# Fitting an antibody to an IclR-ED domain

The starting design is an antibody Fv resting against helices and neighbouring loops of an IclR-ED domain-containing protein from Actinomycetota.

Target: MTNPQDLDGPMAAWWADMLARKTDESAWVGVLSGHNVEIVSHAWRPHDVDRVGNVSGAIPWHACALGHAIVANLNAAAQEALLAVPAHPLTGFTVTDPHALRQALAMTRDRGYAVEAQTAALGDAGLAAPVLGDSGRCVGAIGIVGATDRLLSVERQHILAHAVCATARALSPEPSEGRTTHLR

Starting design: VH: QVQLVQSGAEVKKPGASVKVSCKASGYTFTGSTINWVRQATGQGLEWMGWMIIDLDETGYAQKFQGRVTMTRNTSISTAYMELSSLRSEDTAVYYCAREVKRRRRRKSYFADVWGQGTTVTVSS VL: QSVLTQPPSVSAAPGQKVTISCSGSSSNIGKTDVYWYQQLPGTAPKLLIYSNNKRASGIPDRFSGSKSGTSATLGITGLQTGDEADYYCGTHPSNSPLDMVFGGGTKLTVL

The predicted pose of the binder on its target:
């Protein structure tokens, strides 16, 4: 599905760059296309340029934090349709069991962001948060990818997750509730 | 309802610093970007910089880089602008303004609510 | 010099129409939205127009905005003495979308 919120446009690219500068980790914007997250914007940090490997614009949703952030914020029917398709392992840490994935999605929804460790590539971790569109529906996600010991350390994870979530909110619309008196 | 209330007028000597506050109410402060804009008597609007409240990030106009610092205290919904090494030409009214986002095909931010202004006079 | 160019002043009689121009470049107005502010004497700026042609809340329909290429125009019809103010256009550079740039301002006198 094409994202009407221009997540492949210059505004999303600017926010990805801001997140990368704030966290000193490579930042990524993705949308769900079929079973895969399509990377539509990114900002690299020099120490991460080739670490994530060639993502070519598509990663299975179950194997990345961006995918978990998006899918956790879809309706139950859409989640179950995605879970019905067999998930392939990319590493020994990839979660492929549908019951385990369903639990991971519930935890992601409760926490407000997705966490993954080594599910796409050994040594890498991801943090990602959902981006909402004008209708309030999830239209994509923004996140960071970096070394597991940097991203998931007790000292840093909370700080990094806050930056990721704040950036996702900045990419999302203001809540609509009759603000016409200010903006006609 | 949405309101930005700024600190009172200041009189400073050249070389001093000034810190202007901007207290927000009636909306979620952390979801906003605050801009600072100044205006000398009889002159136009001069943008000084922005602060993304939720990220604690700033961008300053080149003219003020090195002399301006923008901060915030989210527990009291207040933004601050500090200008150092004041000169007589820094005499102006200083405004804070809330920037909001609109979505529609490359639509970006604009300032919809302004503070009342803080007069800073720099005199020897 | 201002990045955006406005005439320094315009004037017209009550009931008449006036337009105020704002000229920029392909790196700002050509790619980003234009906003217009009214500043009455001794007051903070007030938003009139956002997103090139949308009126802010409470702004009467005799105020209008338009954009063509790298230029924008504020139109005011049915001029009233209370419209006497300074008017500023503003926008963002395309490569720095949170930065604000303003025109030099136009003083409107209602004769």
């Amino acid at each position: 599905m094409t994202n009407p919120q221009d997540l492949d446009g210059p505004m999303a690219a600017w926010w990805a760059d801001m997140l990368a500068r704030k966290t000193d980790e490579s930042a990524w914007v993705g949308v769900l296309s079929g079973h895969n997250v399509e990377i539509v914007s990114h900002a690299w940090r020099p120490h991460d340029v080739d670490r994530v490997g060639n993502v070519s614009g598509a990663i299975p949703w179950h194997a990345c934090a961006l995918g978990h952030a998006i899918v956790a914020n879809l309706n139950a029917a859409a989640q179950e349709a995605l879970l019905a398709v067999p998930a392939h392992p990319l590493t020994g840490f990839t979660v492929t069991d549908p019951h385990a994935l369903r639990q991971a999605l519930a935890m992601t929804r409760d926490r407000g962001y997705a966490v993954e460790a080594q599910t796409a590539a050994l040594g890498d971790a991801g943090l990602a948060a959902p981006v909402l569109g004008d209708s309030g529906r999830c239209v994509g996600a923004i996140g960071i990818v970096g070394a597991t010991d940097r991203l998931l350390s007790v000292e840093r994870q909370h700080i990094l997750a806050h930056a990721v979530c704040a950036t996702a909110r900045a990419l999302s619309p203001e809540p609509s509730e009759g603000r016409t008196t200010h903006l006609r | 309802q949405v309101q930005l209330v700024q600190s009172g007028a200041e009189v400073k000597k050249p070389g001093a610093s000034v810190k202007v506050s901007c207290k927000a109410s009636g909306y979620t402060f952390t979801g906003s970007t605050i801009n600072w804009v100044r205006q000398a008597t009889g002159q136009g609007l001069e943008w000084m910089g922005w602060m993304i409240i939720d990220l604690d990030e700033t961008g300053y106009a080149q003219k003020f880089q090195g002399r301006v610092t923008m901060t915030r205290n989210t527990s009291i919904s207040t933004a601050y602008m500090e200008l150092s090494s004041l000169r007589s030409e820094d005499t102006a009214v200083y405004y804070c303004a809330r920037e909001v986002k609109r979505r529609r095909r490359r639509k970006s931010y604009f300032a919809d609510v302004w503070g009342q202004g803080t007069t800073v006079t720099v005199s020897s | 010099q201002s990045v955006l160019t406005q005439p320094p002043s315009v004037s017209a009689a009550p009931g008449q129409k006036v337009t105020i121009s704002c000229s920029g470049s392909s790196s700002n107005i050509g790619k980003t939205d234009v906003y217009w502010y009214q500043q009455l004497p001794g007051t903070a700026p007030k938003l009139l127009i956002y997103s090139n042609n949308k009126r802010a809340s409470g702004i009467p329909d005799r105020f209008s905005g338009s954009k063509s290429g790298t230029s924008a125009t504020l139109g005011i019809t049915g001029l009233q003495t209370g419209d006497e103010a300074d008017y500023y256009c503003g926008t963002h550079p395309s490569n720095s979308p949170l930065d604000m740039v303003f025109g030099g301002g136009t003083k409107l006198t209602v004769l």

Nothing was measured: all structures and binding effects are model predictions. H: and L: mark the antibody's heavy and light chains, target residues have no prefix, and each chain is numbered sequentially.

CDR-H2 and CDR-L3 surround a hydrophobic patch formed by M11, W14 and W15. CDR-H2 also makes salt bridges to K22 and R169, while the arginine-rich CDR-H3 reaches loops around D134 and P173. Each mutant is built on, and compared with, the best design so far, the incumbent.

## CDR-H3 and its neighbours

Problem: H:K107 grazes M11, and L:L98 lies against W14 and W15. What does H:K107L/L:L98I do?

Solution: The modelled interface improves greatly, making this the incumbent. In a shifted pose, H:L107 meets L171 and P173, L:I98 keeps both tryptophans, and H:K101 pairs backbones with E174. Leucine plausibly suits that nonpolar spot better than lysine, though neither mutation is isolated.

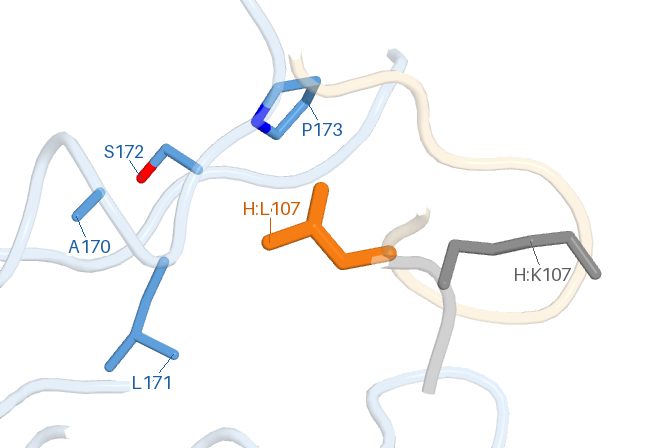
H:K107L near L171 and P173, with the old binder overlaid on the new pose, the old side chain gray, the new orange and target residues blue. Here and below, any dashes link polar atoms that lie close in one sampled model; a bond that most other predictions lack is treated as absent in the text.

Problem: H:D54 hydrogen-bonds to H162, touches A166 and salt-bridges R169; H:D112 has no steady partner. How does H:D54F/H:D112H fare?

Solution: It scores far below the incumbent. H:F54 retains only A166, and H:H112 stays unengaged. Losing aspartate's polar bonds is the likely cost.

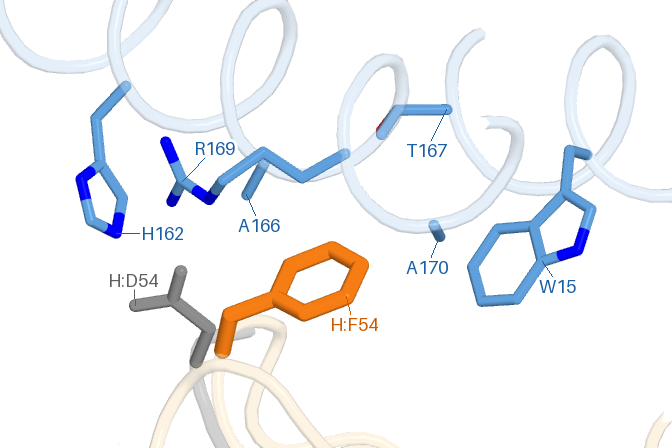
H:D54F beside H162, A166 and R169.

Problem: H:R102 brushes E174, while L:R55 makes no lasting contact. What follows from H:R102I/L:R55T?

Solution: The mutant comes out behind in the prediction. H:I102 only skims D134, P173 and L183, and L:T55 remains free. Packing lost between H:K101 and E174, and between H:L107 and P173, may be responsible.

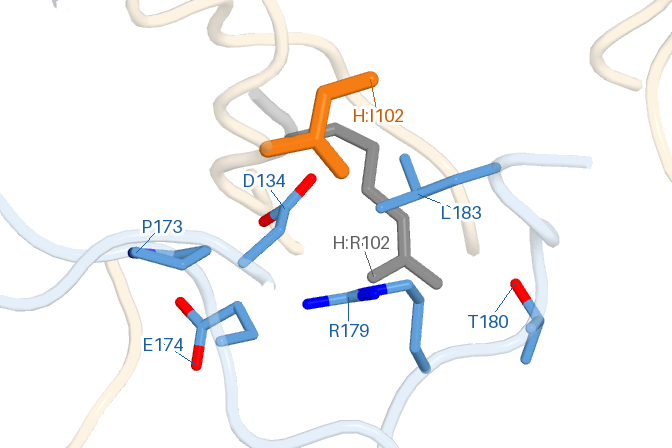
H:R102I among D134, P173, E174 and L183.

Problem: H:R106 lightly touches D6, and L:P97 rests on M11 and W14. What about H:R106Y/L:P97L?

Solution: It is predicted to be severely damaging. The model cannot place the antibody reliably, so contacts offer no explanation. Proline's rigidity may help shape CDR-L3.

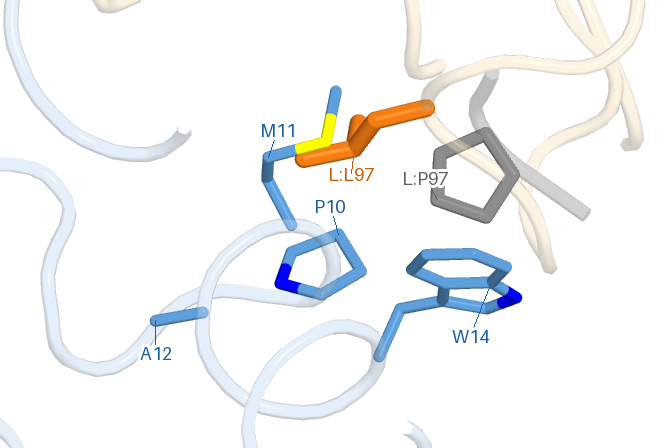
L:P97L near M11 and W14, overlaid on the incumbent's pose.

Problem: H:R102 has only its glancing contact with E174, and H:D112 nothing persistent. Where does H:R102Y/H:D112E land?

Solution: It is predicted to be tolerated, scoring about level, and the incumbent stays. H:Y102 leans on L183 and H:E112 grazes T181, but H:L107 loses P173. Gains and losses may cancel.

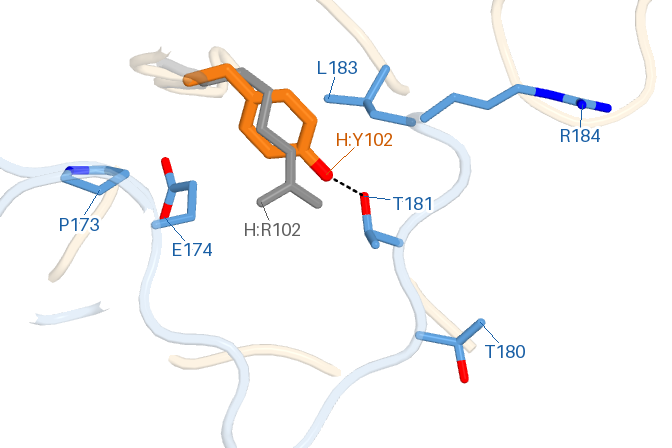
H:R102Y near E174 and L183.

## Around A166 and E174

Problem: H:D54 engages H162, A166 and R169. H:K101 touches A170 and holds E174 through backbone hydrogen bonding and a salt bridge. What happens with H:D54L/H:K101Y?

Solution: The mutant scores far below the incumbent, and no dependable pose emerges. Neither replacement can form a salt bridge, a likely reason.

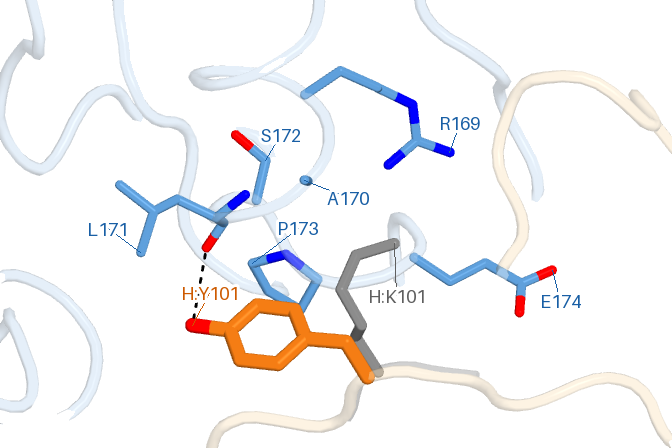
H:K101Y beside A170 and E174.

Problem: H:L55 sits against A163 and A166, its backbone bonded to K22, while H:K101 holds A170 and E174. How does H:L55E/H:K101N compare?

Solution: It falls far behind in the prediction, with its placement uncertain. Glutamate probably dislikes the alanine surface, and asparagine lacks lysine's reach and charge.

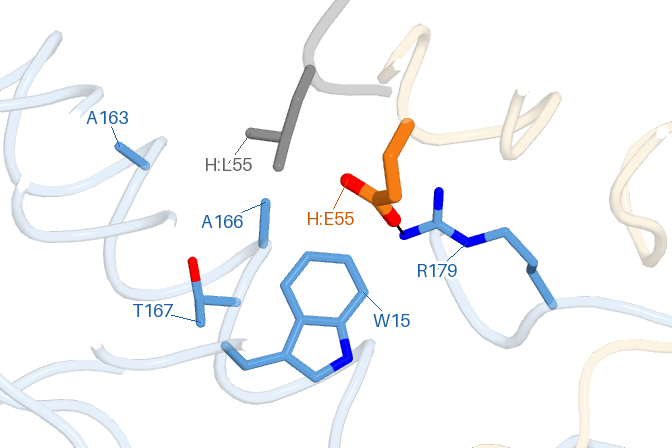
H:L55E near A163 and A166.

## The D134 loop and nearby helices

Problem: H:E99 has no stable contact, and H:R104 now just brushes D134. What comes of H:E99V/H:R104G?

Solution: It scores above the incumbent and replaces it. H:V99 grazes E174 and H:G104 has no steady partner, but H:V100 gains E174, the H:R103 backbone bonds to D134, and L:I98 reaches M11. The benefit seems indirect, perhaps from CDR-H3 settling differently.

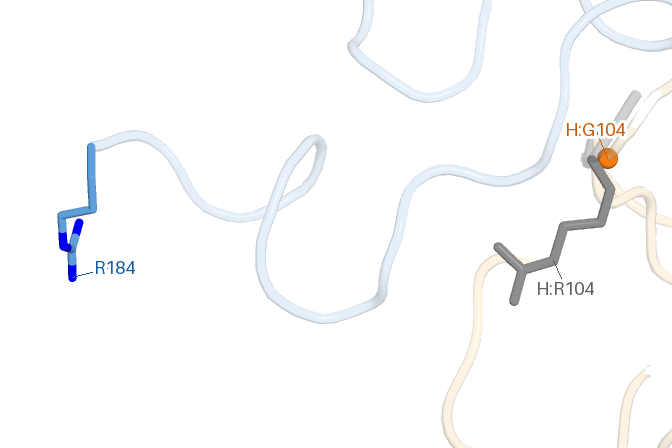
H:R104G with target residue R184.

Problem: H:D54 still engages H162, A166 and R169, and L:S96 skims W14. What does H:D54H/L:S96K change?

Solution: The modelled interface deteriorates sharply. H:H54 touches W15 and A166 but gives up H162 and R169, while L:K96 finds no partner. Packing appears a poor substitute for aspartate's bonds.

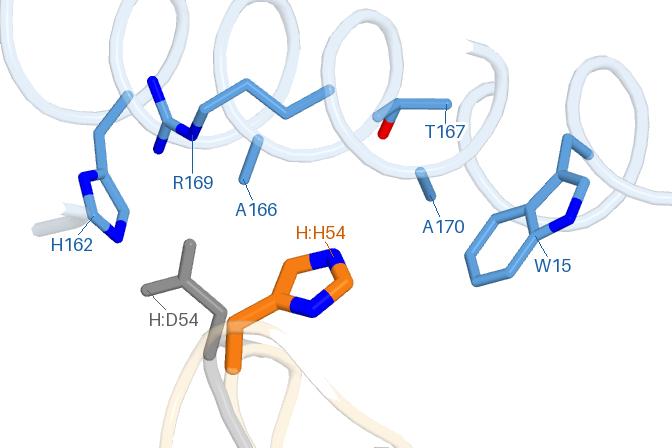
H:D54H among W15, H162, A166 and R169.

Problem: H:K101 contacts R169, A170 and E174, and H:R106 lies against D6. How does H:K101Y/H:R106G turn out?

Solution: The pair is predicted to be very damaging. The pose shifts, H:Y101 moves to M11, L171 and P173, and H:G106 releases D6. Tyrosine's new packing probably cannot repay the lost E174 bonds, though glycine may contribute.

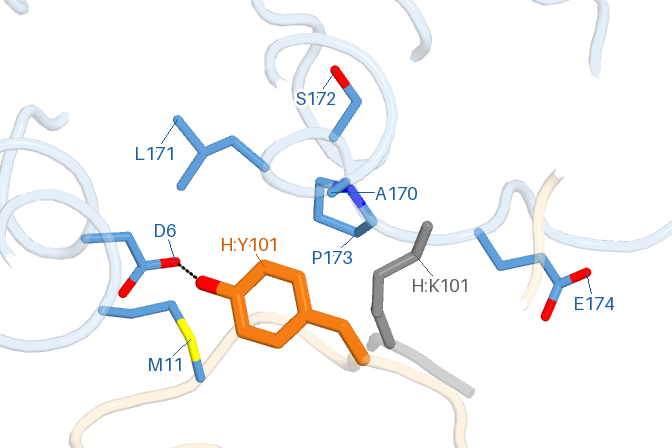
H:K101Y near M11, L171, P173 and E174.

## The tryptophan patch and its surroundings

Problem: H:I52 rests on W15, and L:I98 spans M11, W14 and W15. What is the effect of H:I52N/L:I98A?

Solution: It scores below the incumbent. H:N52 hardly reaches W15 and L:A98 keeps only W14, suggesting that polar or small residues leave this patch poorly covered.

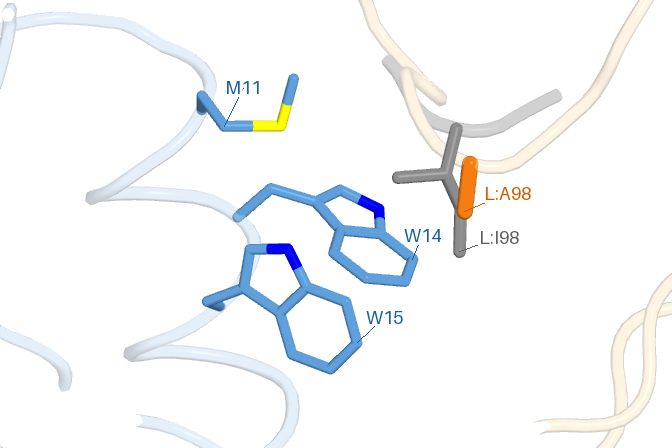
L:I98A facing M11, W14 and W15.

Problem: With the same isoleucines covering W15, W14 and M11, what about H:I52V/L:I98M?

Solution: The modelled interface deteriorates. H:V52 keeps W15, and L:M98 keeps both tryptophans but loses M11. Shape seems to matter alongside hydrophobicity.

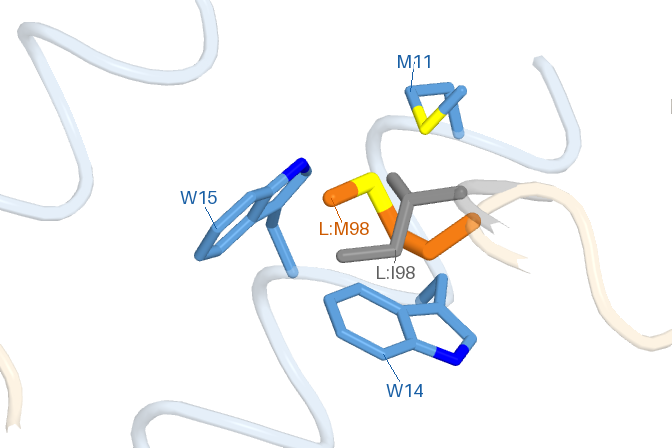
L:I98M facing M11, W14 and W15.

Problem: H:R103 hydrogen-bonds to Q5, D134 and L171 and touches P173; L:P97 meets M11 and W14. Where does H:R103V/L:P97I rank?

Solution: It comes out far behind in the prediction. In a shifted pose, H:V103 touches D134 and P173 without those hydrogen bonds, and H:R106 gains a salt bridge to D8. L:I97 adds W15, but L:I98 loses M11. Either the lost bonds or an altered CDR-L3 shape could explain the drop.

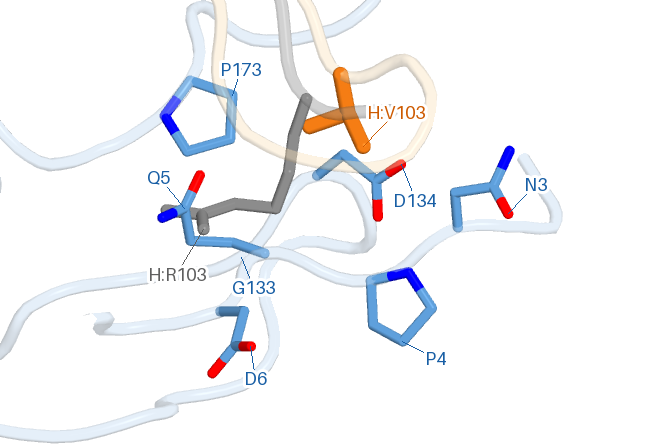
H:R103V among Q5, D134 and P173.

Problem: H:E57 lies against M18 and salt-bridges K22, while L:I98 covers M11, W14 and W15. How does H:E57I/L:I98L perform?

Solution: It is predicted to be damaging. H:I57 touches K22 without charge pairing and loses M18, while L:L98 misses M11. Both losses may count.

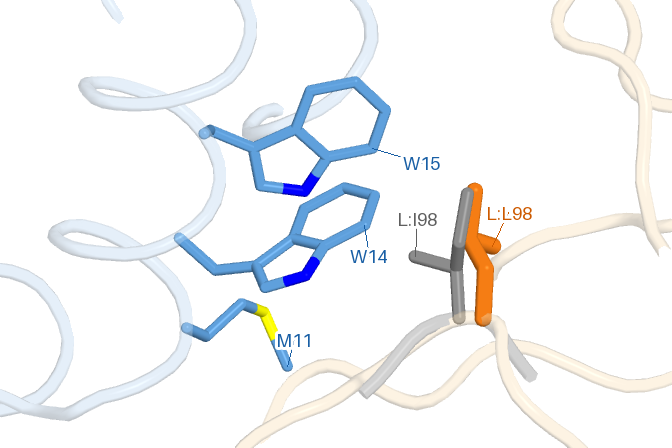
L:I98L facing M11, W14 and W15.

## Around R169

Problem: H:G31, in CDR-H1, makes only faint contact with E174. What does H:G31H do alone?

Solution: It comes out ahead in the prediction and becomes the incumbent. Histidine lies against R169 and hydrogen-bonds to it, while H:D54 keeps its salt bridge. The gain likely comes from supplying a side chain where glycine has none.

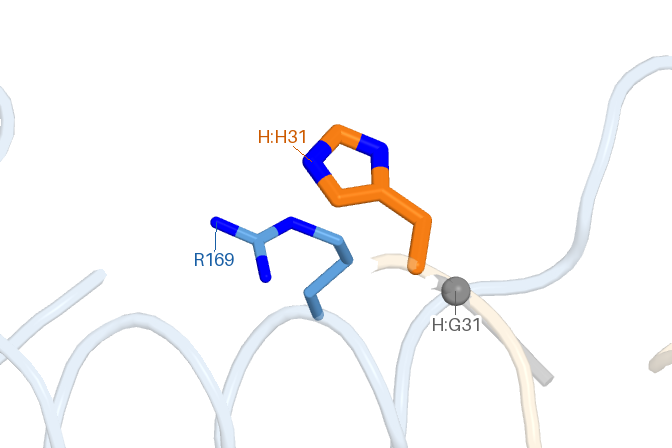
H:G31H beside R169.

Problem: H:D54 engages H162, A166 and R169, and L:I98 now touches M11 and W14. What follows from H:D54E/L:I98Y?

Solution: The mutant scores far below the incumbent. The pose shifts; H:E54 keeps A166 and the R169 salt bridge but loses H162, and L:Y98 trades M11 for W15. Glutamate's length or tyrosine's bulk may spoil the fit.

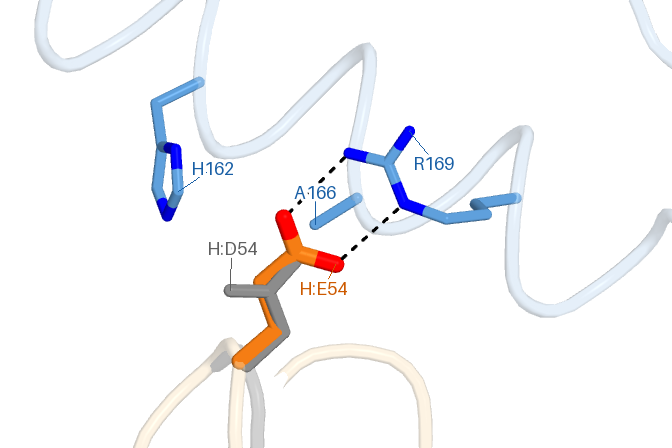
H:D54E beside H162, A166 and R169.

## The whole interface

The best design carries H:G31H/H:E99V/H:R104G/H:K107L/L:L98I and scores far above the start, with a confidently modelled interface.

Final design: VH: QVQLVQSGAEVKKPGASVKVSCKASGYTFTHSTINWVRQATGQGLEWMGWMIIDLDETGYAQKFQGRVTMTRNTSISTAYMELSSLRSEDTAVYYCARVVKRRGRRLSYFADVWGQGTTVTVSS VL: QSVLTQPPSVSAAPGQKVTISCSGSSSNIGKTDVYWYQQLPGTAPKLLIYSNNKRASGIPDRFSGSKSGTSATLGITGLQTGDEADYYCGTHPSNSPIDMVFGGGTKLTVL

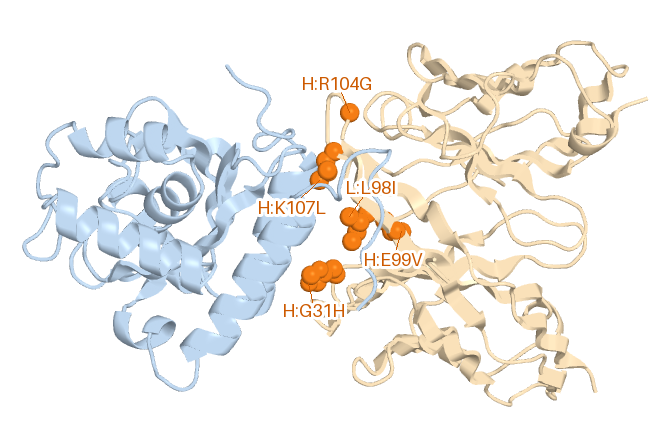
The final complex, with the target pale blue, the antibody pale orange and side chains that differ from the start as orange spheres.

The predictions favor close-fitting hydrophobic cover for M11, W14 and W15, supplied by H:W50, H:I52, H:Y109, L:P97 and L:I98. They also favor leucine at H:55, against A163 and A166, and at H:107, against L171 and P173.

Around that packing, they favor specific polar partners: aspartate at H:54 for H162 and R169, histidine at H:31 for R169, glutamate at H:57 for K22, lysine at H:101 for E174, and arginine at H:103 near D134.

Most mutations come in pairs, so individual preferences remain inferences. Still, the predictions argue against trading salt bridges for hydrophobic bulk, putting charge at H:55, replacing L:P97, or reshaping H:D54 and L:I98, even conservatively.